User: Which surface of the target does this 64-residue minibinder cover? The target is UDP-4-amino-4,6-dideoxy-N-acetyl-alpha-D-glucosamine N-acetyltransferase from Robinsoniella.

Target sequence: MVLGVYGAGGNGKILVDLAETVNMFKQRWQEIVFIDDVIGVSESYRKRVYTFEEAITAYDPDEIEFAVSVGDPADRELLYRRIKDNGYYLATIIHPHSNISPSLIAGEGLIVANGFIGSDVTLGDNVAVGYMALIGHDTCVKSNTMISAGVFIAGHCSVEEKVYIGPAAAIRDRLRIGTASVIGMNAAVYKDVPAHTTAIGNPAKCIVRENGKKLF

Starting binder: MVEITPEELEQLARILGSDDTDEIREFFQKYFGRDPNYNLEKYSDESLRSIFRRFLARKERRRQ

This is the structural model for those sequences.
């Protein structure tokens, strides 16, 4: 099996390092490559770089699986759909030192960079959980959400689709975090966050994000 | 492994324009059999036809 890390930037290098760590514990991939449609090089970080079209021409779905390294949730969704609409699979990549409840129900393409996932958590497709992040019990996180490093999500939360939760943010229990919202770095969230808003500060305050702008 | 239902098989036959049920089962297992959250409604007819054309082209290459 080949692993195609989609995105050859800094997050891509981190995801390659995670995959190499998994391979040292148990060999899953004989080769790790980058997928990048923009970078314009054939090699980066000592790995071959393919465009997506090059990769799907060279490999069948039983020969390659993909992992999405990009952090912007809209871009995560775009790449997720591109992979699935061409009949390929997303790889689940979990750091071997992660503490994950056996009750976890998750979709495709889960990335856990060494975190804690509590009891009765449900994760959608293409969810990324950053280093030292904690997902509290009975929390639901929907598809294409990015949970950055050091995030604390308390129990009984509902995190909707395409949410970005910035590094070291803390979310109180029993909150709803609306679709395509942004939780700022180190924000302390005590109240529900409406869809398409940004929550910043301690205590976090919500502001409406300008339509159509990327997070990064 | 996800197994195709008789209803899904019939629906794929209509979408793909094929009556070869063994080929449609092979196609399904290769492209969707490892997806625990498989849902045919997530795909447009055009996407399914495009994936199927690639499957057929690869089958032809393997015979050569």
């Amino acid at each position: 099996m080949v692993l195609g890390v989609y995105g050859a930037g800094g997050n891509g290098k981190i995801l390659v390092d995670l995959a190499e760590t998994v391979n040292m514990f148990k060999q899953r991939w004989q080769e790790i490559v980058f997928i990048d449609d923009v970078i314009g090089v054939s090699e980066s970080y000592r790995k071959r770089v393919y465009t997506f079209e090059e990769a799907i021409t060279a490999y069948d779905p039983d020969e390659i699986e993909f992992a999405v390294s990009v952090g912007d949730p809209a871009d995560r969704e775009l790449l997720y759909r591109r992979i699935k609409d061409n009949g390929y699979y997303l790889a689940t990549i979990i750091h071997p030192h992660s503490n994950i409840s056996p009750s976890l129900i998750a979709g495709e393409g889960l990335i856990v960079a060494n975190g804690f996932i509590g009891s009765d958590v449900t994760l959608g497709d293409n969810v990324a959980v950053g280093y030292m992040a904690l997902i509290g019990h009975d929390t639901c996180v929907k598809s294409n959400t990015m949970i950055s490093a050091g995030v604390f999500i308390a129990g009984h939360c509902s995190v909707e689709e395409k949410v970005y939760i910035g590094p070291a943010a803390a979310i109180r229990d029993r909150l709803r975090i609306g679709t395509a919202s942004v939780i700022g770095m180190n924000a302390a969230v005590y109240k529900d966050v409406p869809a398409h808003t940004t929550a910043i500060g301690n205590p976090a305050k919500c502001i409406v994000r300008e339509n159509g702008k990327k997070l990064f | 492994m996800v197994e195709i239902t008789p209803e899904e098989l019939e629906q794929l036959a209509r979408i793909l324009g094929s009556d070869d049920t063994d080929e449609i089962r092979e196609f399904f297992q290769k492209y969707f059999g490892r997806d625990p959250n498989y849902n045919l409604e997530k795909y447009s007819d055009e996407s399914l036809r495009s994936i199927f054309r690639r499957f057929l082209a690869r089958k032809e290459r393997r015979r050569q």

Reply: It covers two neighbouring stretches where a helix runs into a loop, one around the target's Asp60 and the other from Lys84 to Tyr89. All structures and binding outcomes here are computed, with nothing measured experimentally.

User: Is binding preserved when the first step puts Lys42Leu into the binder?

Reply: No, predicted binding is reduced. This loop position keeps its backbone hydrogen bond to the target's Arg81, but leucine cannot replace lysine's salt bridge with Asp125, which probably explains the loss. The starting sequence remains the working design.

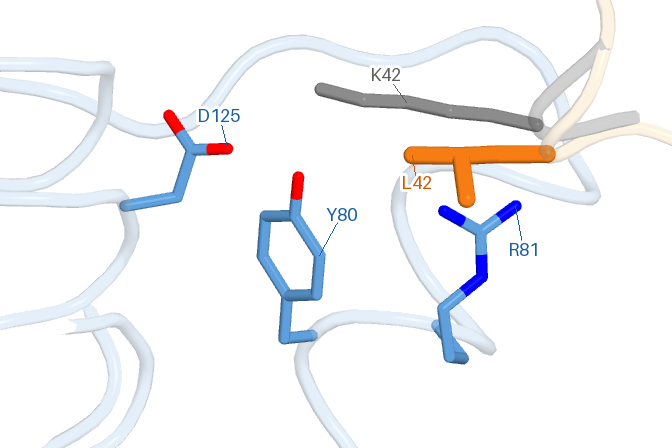
Lys42Leu, with the old side chain gray, the new one orange, and target residues Tyr80, Arg81 and Asp125 blue. Here and below, any dashes link polar atoms that lie close in one sampled model; the text follows the consensus of the predictions, so the two can differ.

User: Which better describes the Ile51Met variant, a stronger binder or a weaker one?

Reply: A stronger one, by prediction, so it becomes the working design. In helix 3, isoleucine rests against the target's Asp85, Asn86 and Gly87, while methionine keeps Asn86 and Gly87. Elsewhere, binder Lys30 reaches target Asp62 and binder Asp35 meets target Tyr89, though some backbone hydrogen bonds to Tyr89 disappear. The flexible methionine may let the interface settle differently.

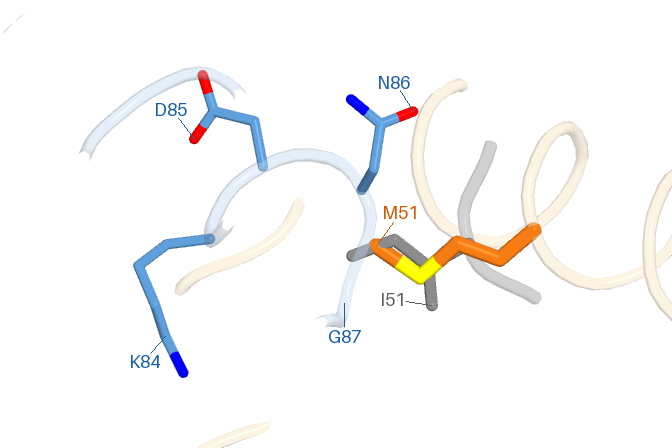
Ile51Met beside target residues Asp85, Asn86 and Gly87.

User: Would Tyr38Arg with Ser47Gln bind more weakly or more strongly?

Reply: More strongly, the predictions suggest, and both are carried forward. Neither tyrosine nor arginine at loop position 38 holds a steady contact here. In helix 3, Gln47 grazes the target's Asp85, where serine made no lasting contact. These contacts do not explain the gain.

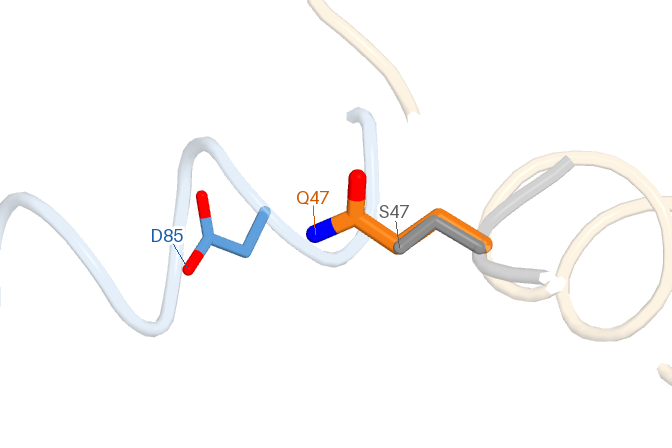
Ser47Gln near target Asp85.

User: Is the Arg54Leu variant a weaker or stronger partner?

Reply: Weaker, it appears from the modelling, so arginine stays. Both side chains lie against the target's Ile56 from helix 3, but only arginine forms a salt bridge with Glu53. Hydrophobic contact alone seems a poor substitute.

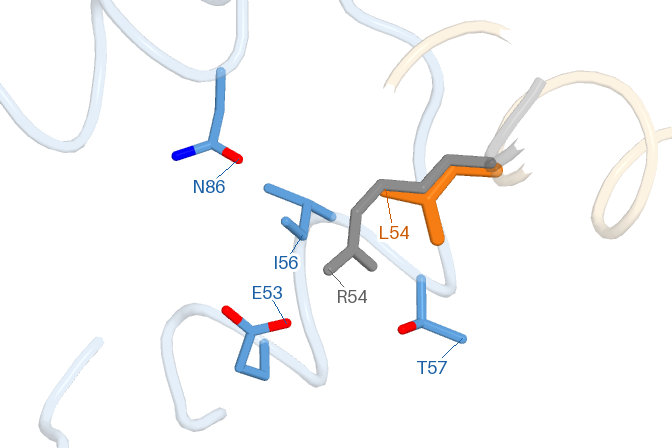
Arg54Leu with target residues Glu53, Ile56 and Thr57.

User: Are Arg34Ile and Tyr43Trp tolerated together without loss of affinity?

Reply: No, predicted affinity falls sharply, and the pair is dropped. In the working design's loop, Arg34 pairs with the target's Glu65 and leans on Tyr89, while binder Tyr43 skims target Lys84, Asp85 and Gly87. The variant cannot be placed reliably on the target, so its contacts are unknown and neither substitution can be singled out.

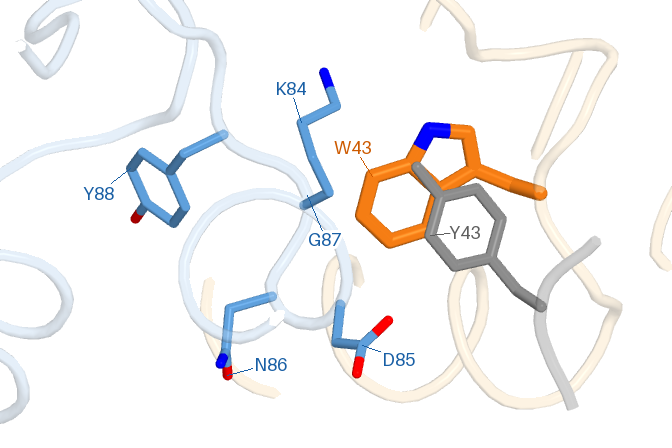
Tyr43Trp with target residues Lys84, Asp85 and Gly87.

User: Do Asn39Lys and Tyr43Phe make the binder stickier?

Reply: Yes, it is predicted to be stickier, and both join the working design. Loop position 39 has no steady contact before or after. Phe43 sits against the target's Asp85 and Gly87, which tyrosine only brushed, and binder Arg38 gains a hydrogen bond to the Gly87 backbone. Removing the hydroxyl may let the loop seat closer, even though binder Arg38 and Asp35 approach like charges on the target. This step alone cannot divide the credit.

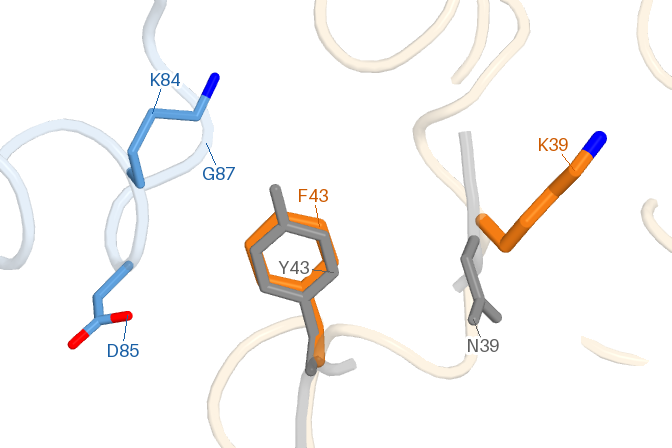
Tyr43Phe and Asn39Lys with target residues Lys84, Asp85 and Gly87.

User: Is binding preserved with Arg54Glu?

Reply: No, computed binding is greatly reduced, and the substitution is discarded. The salt bridge to the target's Glu53 vanishes, and glutamate only grazes Ile56 and Thr57. Binder Arg38 also loses its bond to target Gly87. Repulsion from Glu53 could explain why this costs more than leucine did.

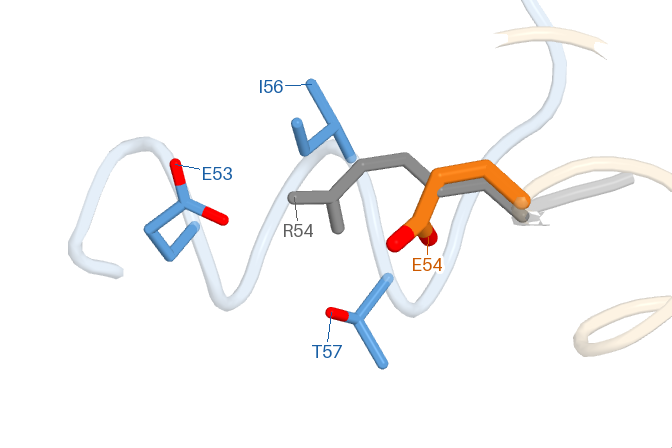
Arg54Glu near target residues Glu53, Ile56 and Thr57.

User: Is Tyr31Asn better described as strengthening or weakening the binder?

Reply: Weakening, according to the prediction, so Tyr31 stays in helix 2. Asparagine retains the contact with the target's Pro61 and the backbone hydrogen bond to Tyr89, but no longer reaches Gly87. Binder Lys30 also loses its salt bridge to target Asp60. The large ring probably helps span the two target loops.

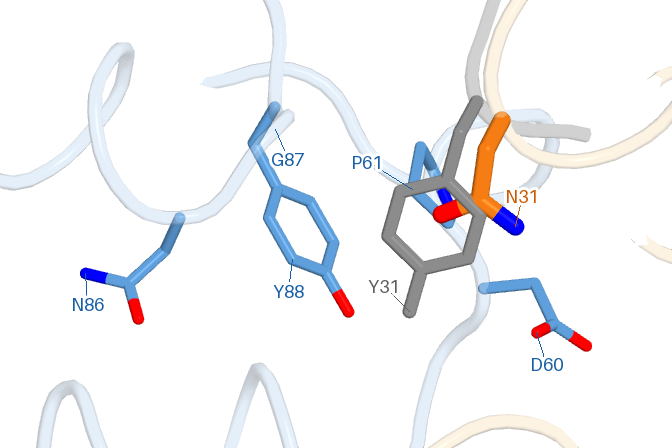
Tyr31Asn with target residues Asp60, Pro61 and Gly87.

User: Would Arg58Tyr bind more weakly than the working design, or more strongly?

Reply: Far more weakly, as modelled, so it is not kept. From helix 3, Arg58 forms a salt bridge with the target's Asp60 and hydrogen bonds to Tyr88 and the backbones of Ile56, Thr57 and Tyr59. Tyrosine touches Asp60 and bonds to Glu63, but a neutral ring with one hydroxyl apparently cannot replace arginine's charge and many hydrogen bond donors.

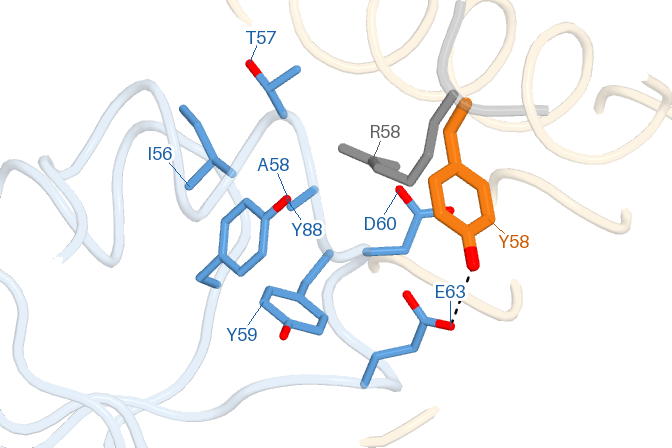
Arg58Tyr among target residues Ile56, Thr57, Tyr59, Asp60, Glu63 and Tyr88.

User: Does Phe43Tyr with Arg61Asp give a weaker or stronger partner?

Reply: A weaker one is predicted, and neither is retained. Tyr43 keeps the target's Asp85 and bonds to the Lys84 backbone, but gives up Gly87. In helix 3, Asp61 loses arginine's hydrogen bond to the target's Thr57 backbone and finds no replacement. Either loss could matter.

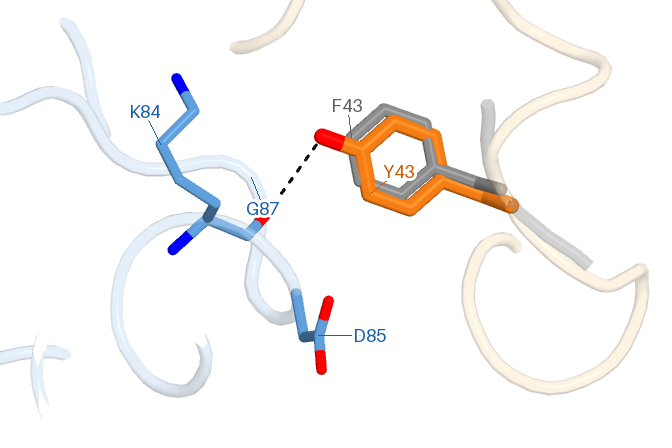
Phe43Tyr beside target residues Lys84, Asp85 and Gly87.

User: Can the binder tolerate Phe32Leu with Phe43Lys without losing affinity?

Reply: No, a large loss is expected, so the working design stands. Position 32 in helix 2 only skims the target's Tyr89 either way. Lys43 bonds to the target's Lys84 backbone but abandons the ring's packing against Asp85 and Gly87, and binder Arg38 lets go of Gly87 too. That points toward position 43, although Leu32 might disturb the binder's own fold.

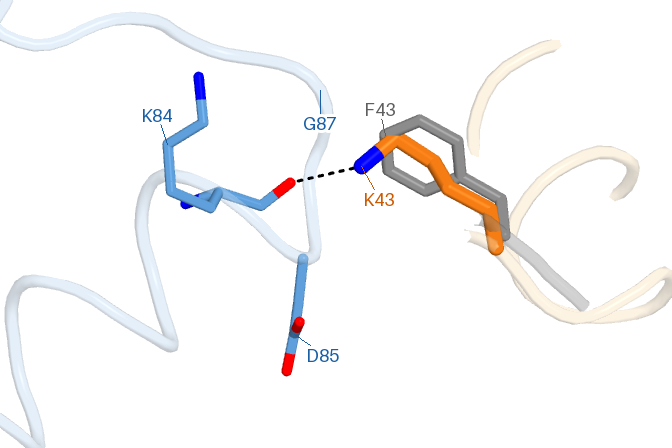
Phe43Lys with target residues Lys84, Asp85 and Gly87.

User: Does a step combining Arg38Tyr and Phe43Tyr make it stickier?

Reply: No, it is less sticky in the predictions, and both reversions are set aside. In the working design, Arg38 hydrogen bonds to the target's Tyr89 and the backbones of Gly87 and Tyr88, whereas Tyr38 makes no lasting contact. Tyr43 again trades target Gly87 for a bond to the Lys84 backbone. Arg38 and Phe43 may work together to hold the loop down.

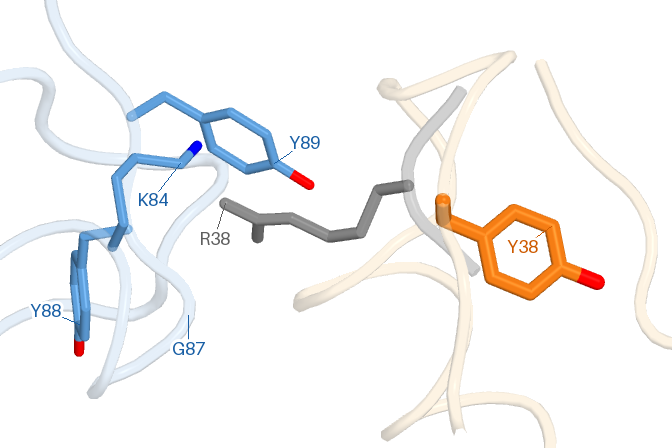
Arg38Tyr with target residues Gly87, Tyr88 and Tyr89.

User: Is binding preserved with Phe43Leu and Arg54Asn?

Reply: No, modelled binding drops steeply, so neither is adopted. Leu43 hardly reaches the target's Asp85 and loses Gly87. Asn54 lacks the salt bridge to target Glu53 and only brushes Ile56. Both replacements seem too short, though their effects cannot be separated.

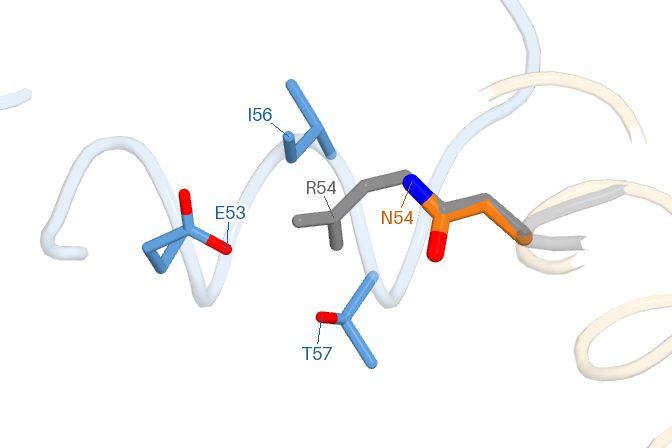
Arg54Asn near target residues Glu53, Ile56 and Thr57.

User: Which describes Lys30Thr with Met51Tyr, a stronger binder or a weaker one?

Reply: A weaker one, as computed, leaving the working design unchanged. In helix 2, Thr30 still touches the target's Asp60 and Asp62 but lacks lysine's salt bridges to them. Tyr51 keeps methionine's contacts and adds hydrogen bonds to the target's Asp85 and Gly87 backbones, yet binder Phe43 loses its hold on those residues. Lost charge, crowding or both may be responsible.

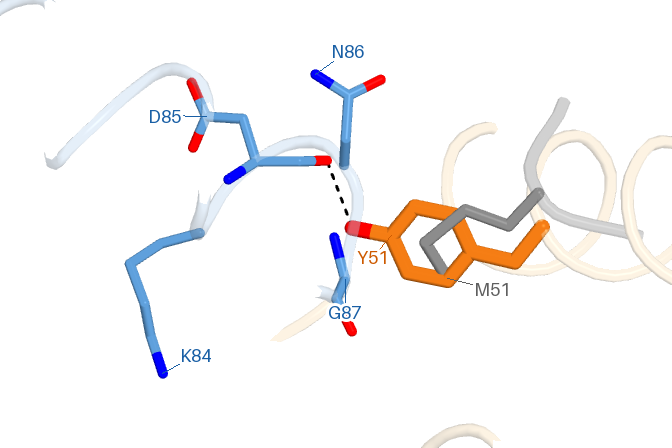
Met51Tyr beside target residues Asp85, Asn86 and Gly87.

User: Would Lys30His bind more weakly or more strongly?

Reply: More weakly is the prediction, so lysine stays. Histidine remains against the target's Asp60 and Asp62 and hydrogen bonds to Asp62, but the salt bridges are gone. Since histidine is mostly neutral, this suggests that positive charge matters here.

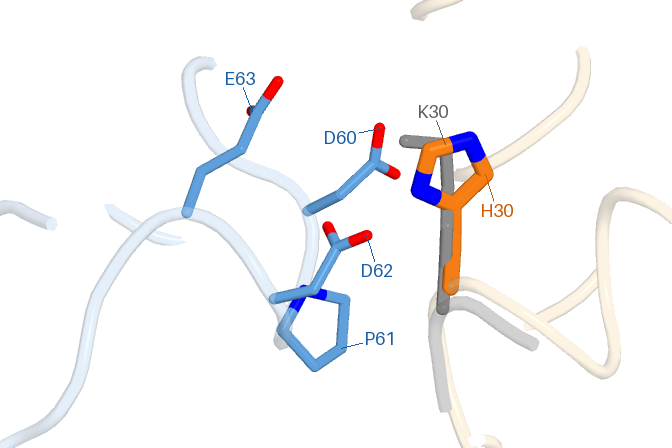
Lys30His with target residues Asp60, Pro61, Asp62 and Glu63.

User: Which design comes out best overall?

Reply: The one carrying Tyr38Arg, Asn39Lys, Tyr43Phe, Ser47Gln and Ile51Met. It is predicted to bind far better than the start, with a confidently modelled interface.

Final binder: MVEITPEELEQLARILGSDDTDEIREFFQKYFGRDPNRKLEKFSDEQLRSMFRRFLARKERRRQ

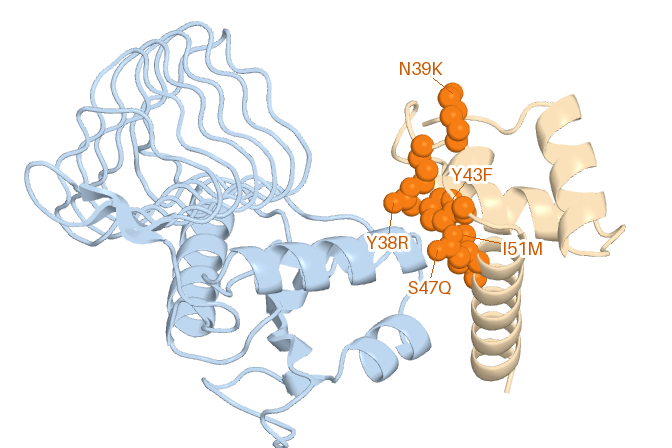
The whole final complex, with the target pale blue, the binder pale orange and the changed side chains as orange spheres.

User: What does this target want from a binder?

Reply: The predictions favor long, positive side chains facing its acidic patch: binder Arg54 for target Glu53, Arg58 for Asp60 and the nearby backbone, and Lys30 for Asp60 and Asp62. Around the target's Gly87, they favor close packing from the binder's aromatic Tyr31 and Phe43 and flexible Met51, with Arg38 bonding to the target backbone. Support for positions 38 and 43 comes only from paired substitutions, as does that for keeping Arg34 and Arg61. Lys42 also appears worth keeping.

They disfavor neutralizing or reversing the charges facing the acidic patch, shrinking Tyr31, or making position 43 polar or smaller. In these models, a new hydrogen bond does not reliably repay a lost salt bridge or displaced packing.